What a nanobody needs to hold the strand-and-loop face of an archaeal Gar1

The surface in question is a patch of neighbouring strands and the loops beside them. One side is polar and positively charged, with a histidine and lysines. The other is greasier, with a phenylalanine, a tyrosine and a leucine, plus one glutamate. The target is the H/ACA RNA-protein complex protein Gar1 from the TACK group of archaea, and the binder is a nanobody. Every structure and every binding outcome here comes from computation, not from the bench, so treat them all as predictions.

Target, Gar1: MKKLGIVLHKAKSGNIVVKGTEFFKPSLQVYDEKGKRVGFVIETFGPVASPYILVKPTTDRVRKLIGKTLYVKEVADSVEGKGN
Starting nanobody: QVQLVESGGGLVQAGGSLRLSCAVSGRTSSDYNYGWFRQAPGKEREFVAGIDWSDGYTYVADSAKGRFTISRDNAKNSVYLQMDSLKPEDTALYYCAATNGDVVDLFRGRGGYDYWGQGTQVTVSS

This is the structural model for those sequences.
């Protein structure tokens, strides 16, 4: 699992804003610290060096994610399938 | 529609402070997010700060971080930019702008915003 970033807040749209450090492509599945699926990446935006990542939640418990670290699976983990 | 009127600009010495105000009027103003931009002569208009009106969460450009604070007053339907520790490099025409989009649109520059004020001049002398 690769670190996506720390959840900052819930935006006007209901989507989650995450503070990241790099680009993440749309559609990546997003997981909490326990490995539970909590959403997927919509877009990376903001400053190039310290971007924000917009995540569409697939859980009703969005407020519990604020301040938590979220994760994605690396592309190699998802394609080559072993111990992601 | 939304209308935006900036005020509070002026001349200030380096190290000083100013507070800009953006009076927002028109129906559905609460459906929008707001940003402050600035444009120095010969330069592109650049993002300074933005606010998600729904929860008051704020975004500040790296050049202004720690010095500028965007805020809102729901009762007065207004957006503010508190500018502290001003530098000559902060000299510019400052604009308030509104977007009906998501927080992503705060960062899309001029094209991310639907309504703009006329601007208020800030001049910082050395």
């Amino acid at each position: 699992m690769k670190k996506l970033g720390i959840v900052l807040h819930k935006a006007k749209s209901g989507n989650i804003v995450v503070k990241g450090t790099e680009f993440f492509k749309p559609s990546l599945q997003v997981y909490d610290e326990k490995g539970k699926r909590v959403g997927f990446v919509i877009e990376t935006f903001g400053p190039v060096a310290s971007p924000y990542i917009l995540v569409k939640p697939t859980t009703d418990r969005v407020r519990k994610l604020i301040g938590k670290t979220l994760y994605v699976k690396e592309v190699a983990d998802s394609v080559e399938g072993k111990g992601n | 529609q939304v209308q935006l009127v900036e005020s509070g600009g002026g001349l200030v010495q380096a190290g000083g402070s100013l507070r800009l105000s953006c009076a927002v009027s028109g129906r559905t103003s609460s459906d929008y997010n707001y940003g402050w931009f600035r444009q120095a002569p010969g330069k592109e208009r650049e993002f300074v700060a933005g606010i998600d009106w729904s929860d008051g969460y704020t975004y500040v450009a790296d050049s202004a971080k720690g010095r500028f604070t965007i805020s809102r007053d729901n009762a007065k339907n207004s957006v503010y930019l508190q500018m502290d520790s001003l530098k000559p490099e902060d000299t510019a025409l400052y604009y308030c702008a509104a977007t009906n989009g998501d927080v992503v649109d705060l960062f899309r520059g001029r094209g991310g915003y639907d309504y703009w004020g006329q601007g208020t001049q800030v001049t910082v002398s050395s």

Numbers run straight along each chain, not by an antibody scheme. In the starting model, the nanobody's second loop (CDR2) covers the histidine side: D55 and Y59 hydrogen-bond to target H9, and Y57 lies against L8 and H9. The third loop (CDR3) covers the rest: D102 hydrogen-bonds to S13, V104 and F107 sit on F45, and R108 forms a salt bridge with E43. One blemish is binder K65, close to target K19 with the same charge. Each mutant below is judged against the incumbent, the best design so far.

The first mutant combines S to N at position 54, V to I at position 104 and F to W at position 107. The modelled interface improves, and all three mutations are carried forward. I104 now reaches Y52 as well as F45, and W107 adds G46 and P47 to the F45 and Y52 that F107 already touched. N54, like S54, has no steady contact. Larger nonpolar side chains probably suit this greasy area, though the three mutations can't be separated.

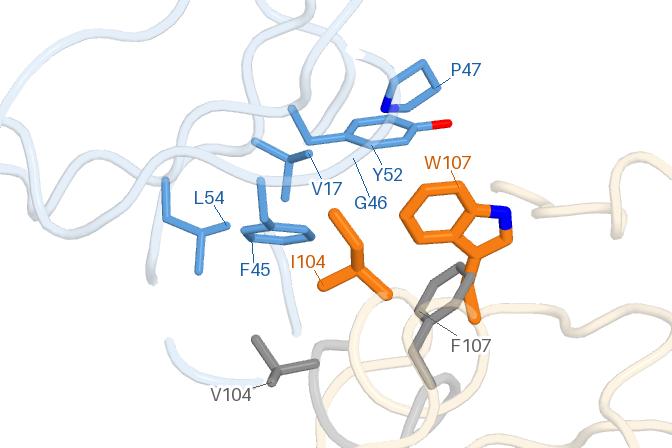
Close-up of F107W and V104I, old side chains gray and new ones orange, near target residues (blue) including F45, G46, P47 and Y52. In every panel, a dashed line is a polar contact in that particular model; the discussion ignores those that don't recur across predictions.

Next comes R to N at position 108, alone. Computed binding goes down sharply, so R108 stays. In the incumbent it pairs with target E43 and also lies against F45. With N108 the model no longer settles on a trustworthy placement, so there are no new contacts to read. The likely reason is charge: asparagine is neutral and can't replace arginine's salt bridge to a glutamate.

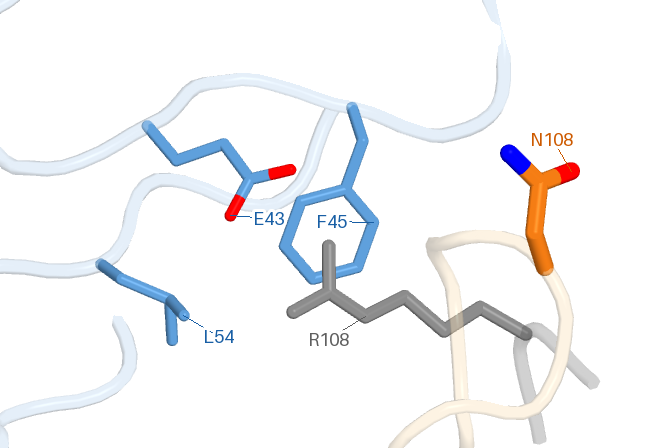
Close-up of R108N beside target residues E43, F45 and L54.

Another single mutation is N to D at position 33, in the first loop (CDR1). Predicted binding is far weaker, and the incumbent keeps N33. That side chain only grazes target K12, and the mutant has no reliable pose. An acid near a lysine might have been expected to help, so the contacts don't explain this result.

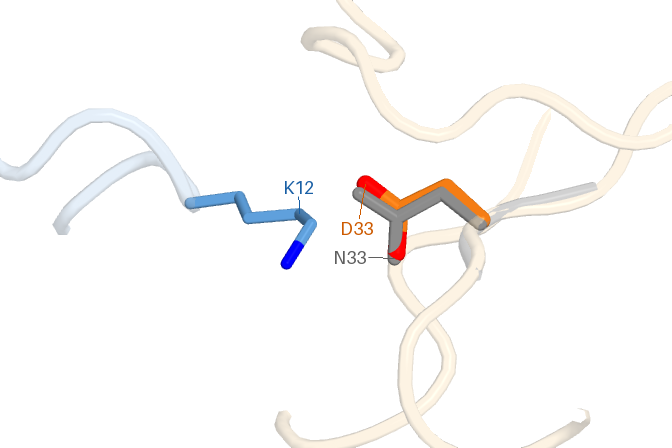
Close-up of N33D near target residue K12.

Y to F at position 57 removes just a hydroxyl from CDR2. Predicted binding stays about level, and the incumbent keeps its tyrosine. Both side chains rest against target L8 and H9. The aromatic ring, which the two share, is probably what matters here, not the hydroxyl.

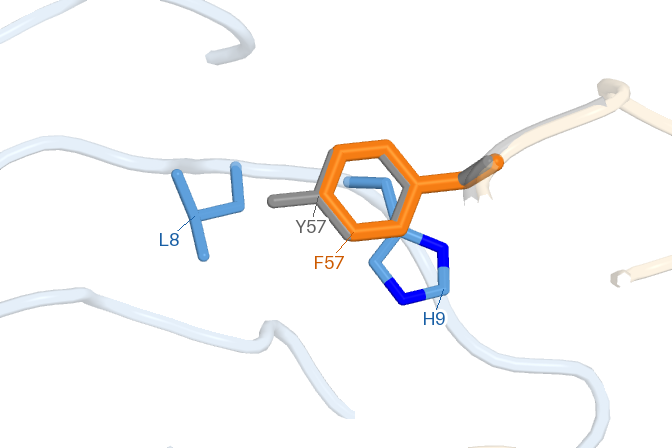
Close-up of Y57F against target residues L8 and H9.

The same Y to F at position 57 now comes with D to S at position 31 and N to L at position 33. This mutant is predicted to diminish binding severely, and none of it is kept. In the incumbent, D31 hydrogen-bonds to K12 through its backbone and N33 grazes the same lysine; the mutant has no dependable pose. Since Y57F alone changed little, suspicion falls on the two CDR1 mutations, but nothing here separates them.

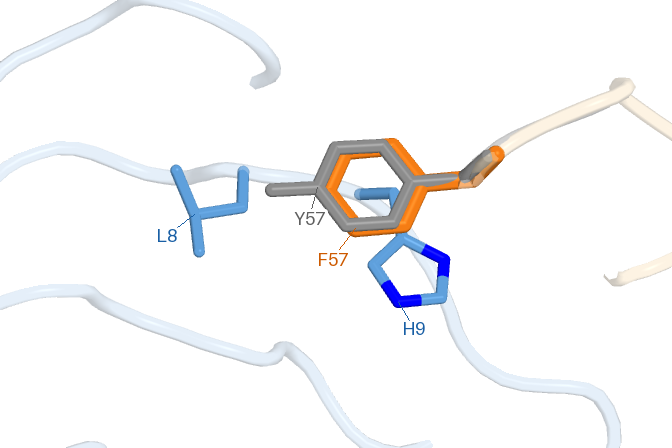
Close-up of Y57F, one of this mutant's mutations, near target residues L8 and H9.

D to N at position 55 is a near-identical swap in size. Even so, the modelled interface deteriorates badly, and D55 stays. N55 keeps the hydrogen bond to H9, lies against it and adds a bond to the backbone of K10, while Y59 no longer packs on H9. Contacts alone would not predict so large a drop. What the mutation does remove is a negative charge, which may matter beside a histidine and lysines.

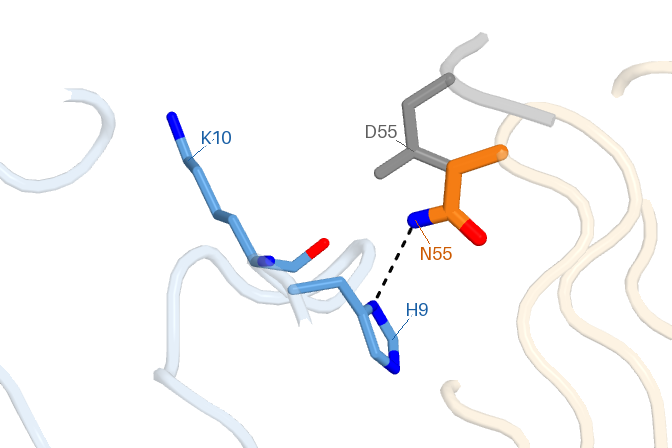
Close-up of D55N near target residues H9 and K10.

Another triple mutant has N to A at position 33, Y to F at position 57 and R to N at position 108. Computed binding falls a long way, and the incumbent stands. No confident placement emerges, so only the old contacts can be discussed: N33 near K12, Y57 on L8 and H9, R108 paired with E43. Losing that salt bridge is a likely contributor, as R108N did as badly alone, but the effect of A33 remains unknown.

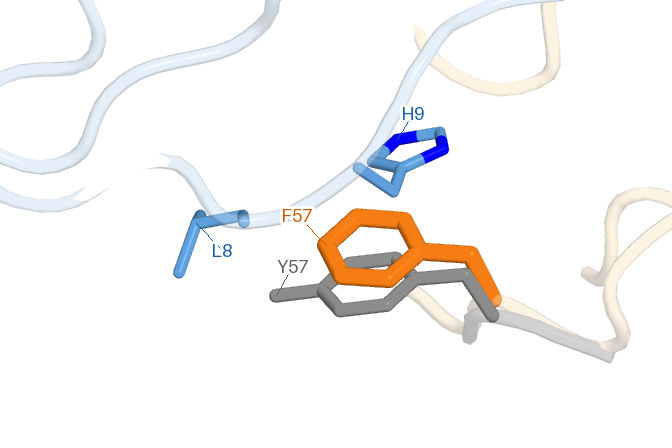
Close-up of Y57F, one of this mutant's mutations, near target residues L8 and H9.

Three CDR3 mutations follow: I to S at position 104, D to A at position 105 and W to F at position 107. Predicted binding is stronger, and all three are carried forward. S104 still touches F45 and now hydrogen-bonds to E43, while F107 keeps all four of W107's neighbours. Position 105 has no steady contact either way. Elsewhere, D52 bonds to the backbone of K12, N54 reaches K12 and D102 bonds to N15. A small polar side chain plausibly suits the spot by E43, although the gain belongs to the trio.

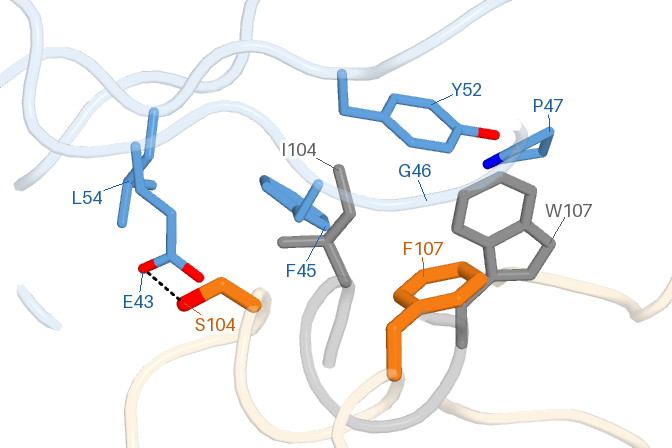
Close-up of W107F and I104S near target residues including E43, F45, G46, P47 and Y52.

Now D to E at position 55 is joined by V to I at position 103 and S to V at position 104. The mutant is predicted to bind far more weakly, and the incumbent is unchanged. E55 only skims H9 and K10, losing D55's hydrogen bond. I103 leaves F45 for H9 and V17 while still touching A11, and V104 touches E43 and F45 but cannot hydrogen-bond through its side chain. Lost polar contacts are a reasonable suspect, with the share of each mutation unknown.

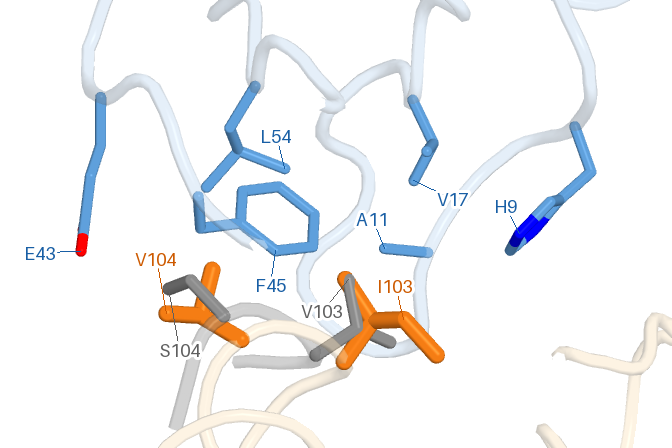
Close-up of V103I and S104V near target residues including H9, A11, V17, E43 and F45.

Position 57 returns with Y to V. Computed binding drops steeply, and Y57 remains. The valine still meets H9 but no longer touches L8. Set beside the near-neutral phenylalanine, this suggests that the site wants a broad aromatic ring, not just any greasy side chain.

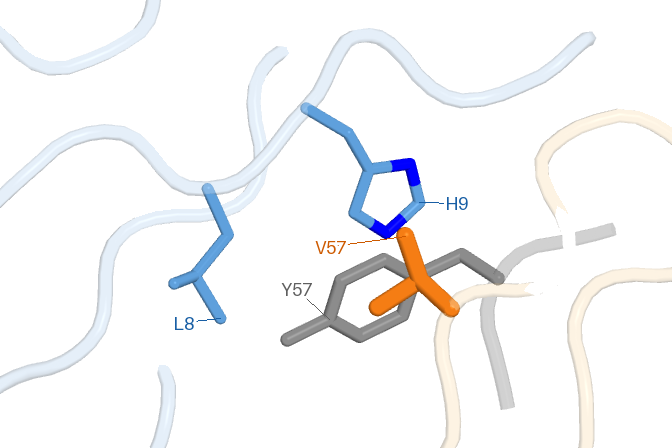
Close-up of Y57V against target residues L8 and H9.

D to E at position 55 is next tried by itself. The modelled interface deteriorates, plainly but less than with D55N, and D55 is kept. The longer acid gives up the hydrogen bond to H9 and lies against K10 instead, and N54 loses K12. The charge is still there, so the extra length is the likely problem.

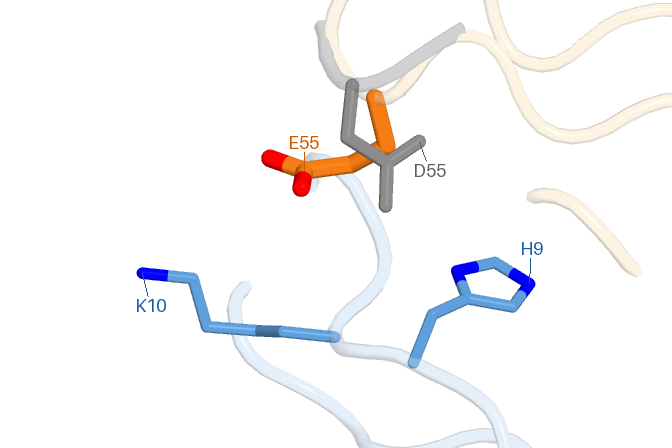
Close-up of D55E near target residues H9 and K10.

A more drastic mutant has D to W at position 31, D to W at position 55 and Y to F at position 59. Predicted binding is much weaker, and nothing is carried over. The incumbent's D31 backbone bond to K12, D55 bond to H9, and Y59 bond to H9 with packing on Y52 have no readable replacements, because the pose is unreliable. Two acids facing a basic patch are gone, which may well hurt, but the mutations can't be ranked.

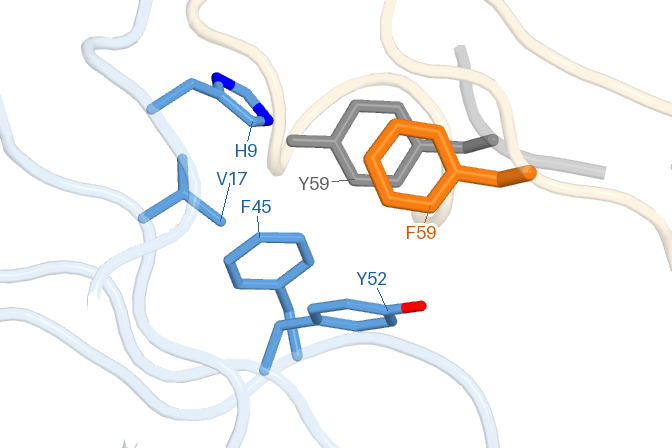
Close-up of Y59F near target residues including H9, F45 and Y52.

N to D at position 33, S to V at position 104 and A to D at position 105 are combined next. This mutant is predicted to diminish binding heavily, and the incumbent stays. D33 does now touch K12, and V104 rests on V17 and F45, but the S104 bond to E43 disappears, as do D52's bond to K12 and D102's to N15. D105 makes no steady contact. N33D was already harmful alone, so it probably contributes; the rest is unresolved.

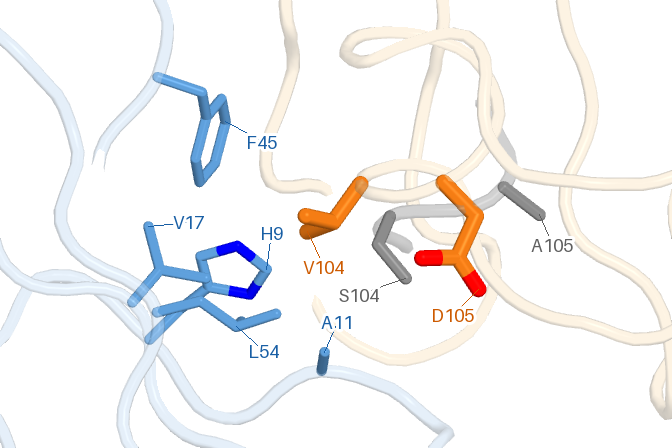
Close-up of S104V and A105D near target residues including A11, V17 and F45.

CDR2 then takes N to W at position 54, Y to Q at position 57 and Y to I at position 59. Computed binding goes down by a large margin, and all three are dropped. The incumbent's N54 touches K12, Y57 covers L8 and H9, and Y59 bonds to H9 and packs on Y52; the mutant has no trustworthy pose. Losing two aromatic rings at once is a plausible cause, though W54 may also be at fault.

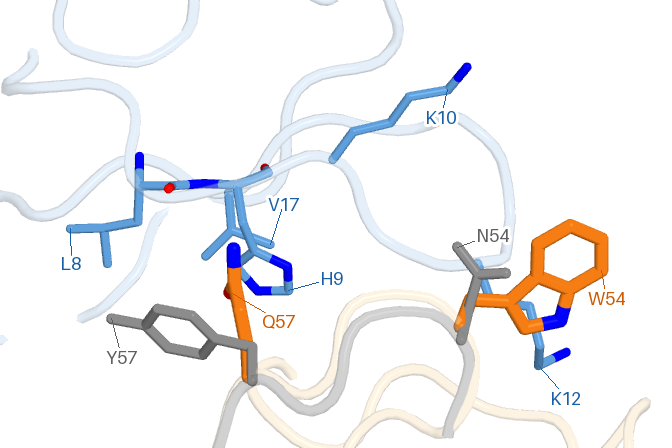
Close-up of N54W and Y57Q near target residues including L8, H9, K10 and K12.

T to P at position 58 is a single mutation between two contact residues. It is predicted to boost binding, and P58 joins the incumbent. Neither side chain has a steady target contact, so the contacts don't explain the gain. Proline is a stiff residue and may help to hold the loop in shape, but that is only a guess.

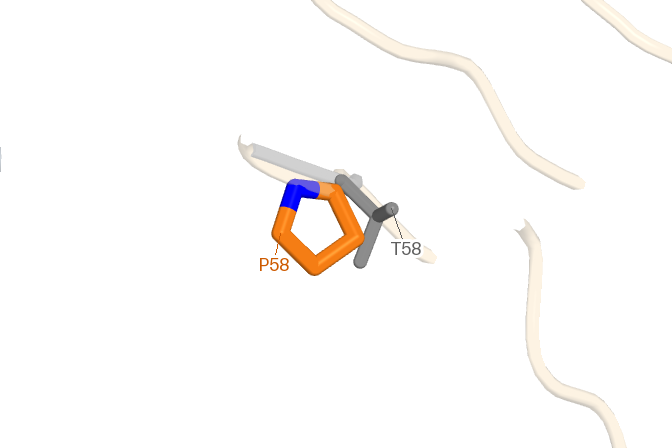
Close-up of T58P, with no target residue close enough to be drawn.

The last mutant has S to D at position 30, D to S at position 52 and D to G at position 55. The modelled interface deteriorates severely, and the incumbent survives. Before the change, S30 bonds to K12 through its backbone, D52 bonds to the backbone of K12 and packs on H9, A11 and K12, and D55 bonds to H9. No confident pose replaces this. Removing two contacting acids probably hurts, but D30 is mixed in with them.

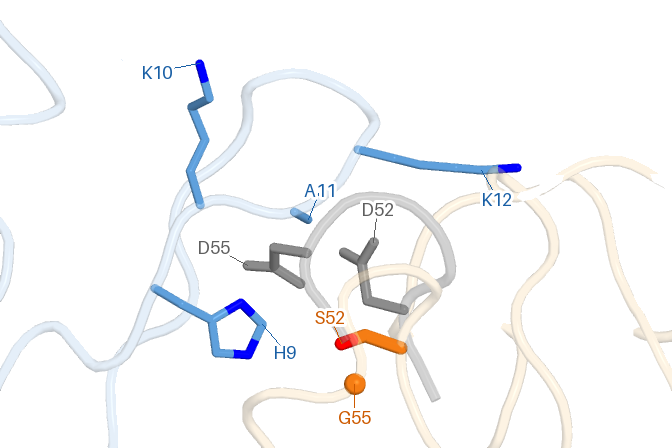
Close-up of D52S and D55G near target residues H9, K10, A11 and K12.

The overall best is therefore the mutant that gained P58. It differs from the start by S54N, T58P, V104S and D105A, with position 107 back to phenylalanine, and its predicted binding is far stronger than the starting design's.

Final nanobody: QVQLVESGGGLVQAGGSLRLSCAVSGRTSSDYNYGWFRQAPGKEREFVAGIDWNDGYPYVADSAKGRFTISRDNAKNSVYLQMDSLKPEDTALYYCAATNGDVSALFRGRGGYDYWGQGTQVTVSS

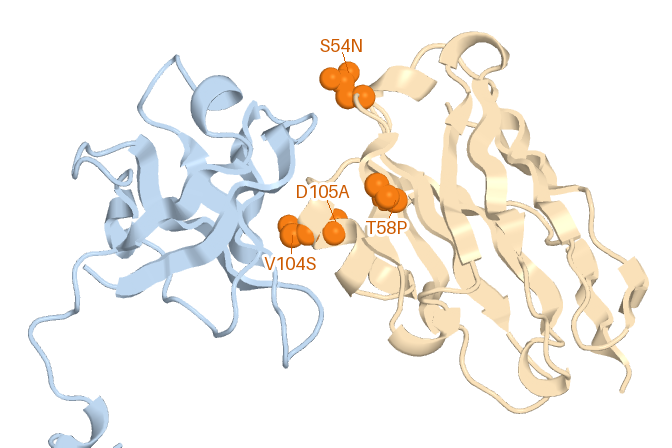
The whole final complex, with the target pale blue, the binder pale orange and the side chains that differ from the start shown as orange spheres.

What does this target want from a binder? Around H9 and K12, the predictions favor acids of the right length. At position 55, aspartate beats both asparagine and glutamate in single tests, so charge and size both seem to count. D52 also looks valuable, but was only changed in company. Position 57 wants an aromatic ring: tyrosine and phenylalanine are nearly equal, and valine is poor. Y59 probably belongs with it, again without a test of its own.

By E43, keep the arginine at position 108, since its loss is costly alone. Serine at position 104 fits the same polar corner, and both mutants that put valine back there did worse, though always with other changes. Over F45, G46 and Y52, position 107 should be aromatic; phenylalanine and tryptophan each appeared in an improved mutant. Avoid aspartate at position 33, however inviting K12 looks, and consider proline at position 58 even though it touches nothing. K65 still sits near K19 with like charge, and no mutant tested it.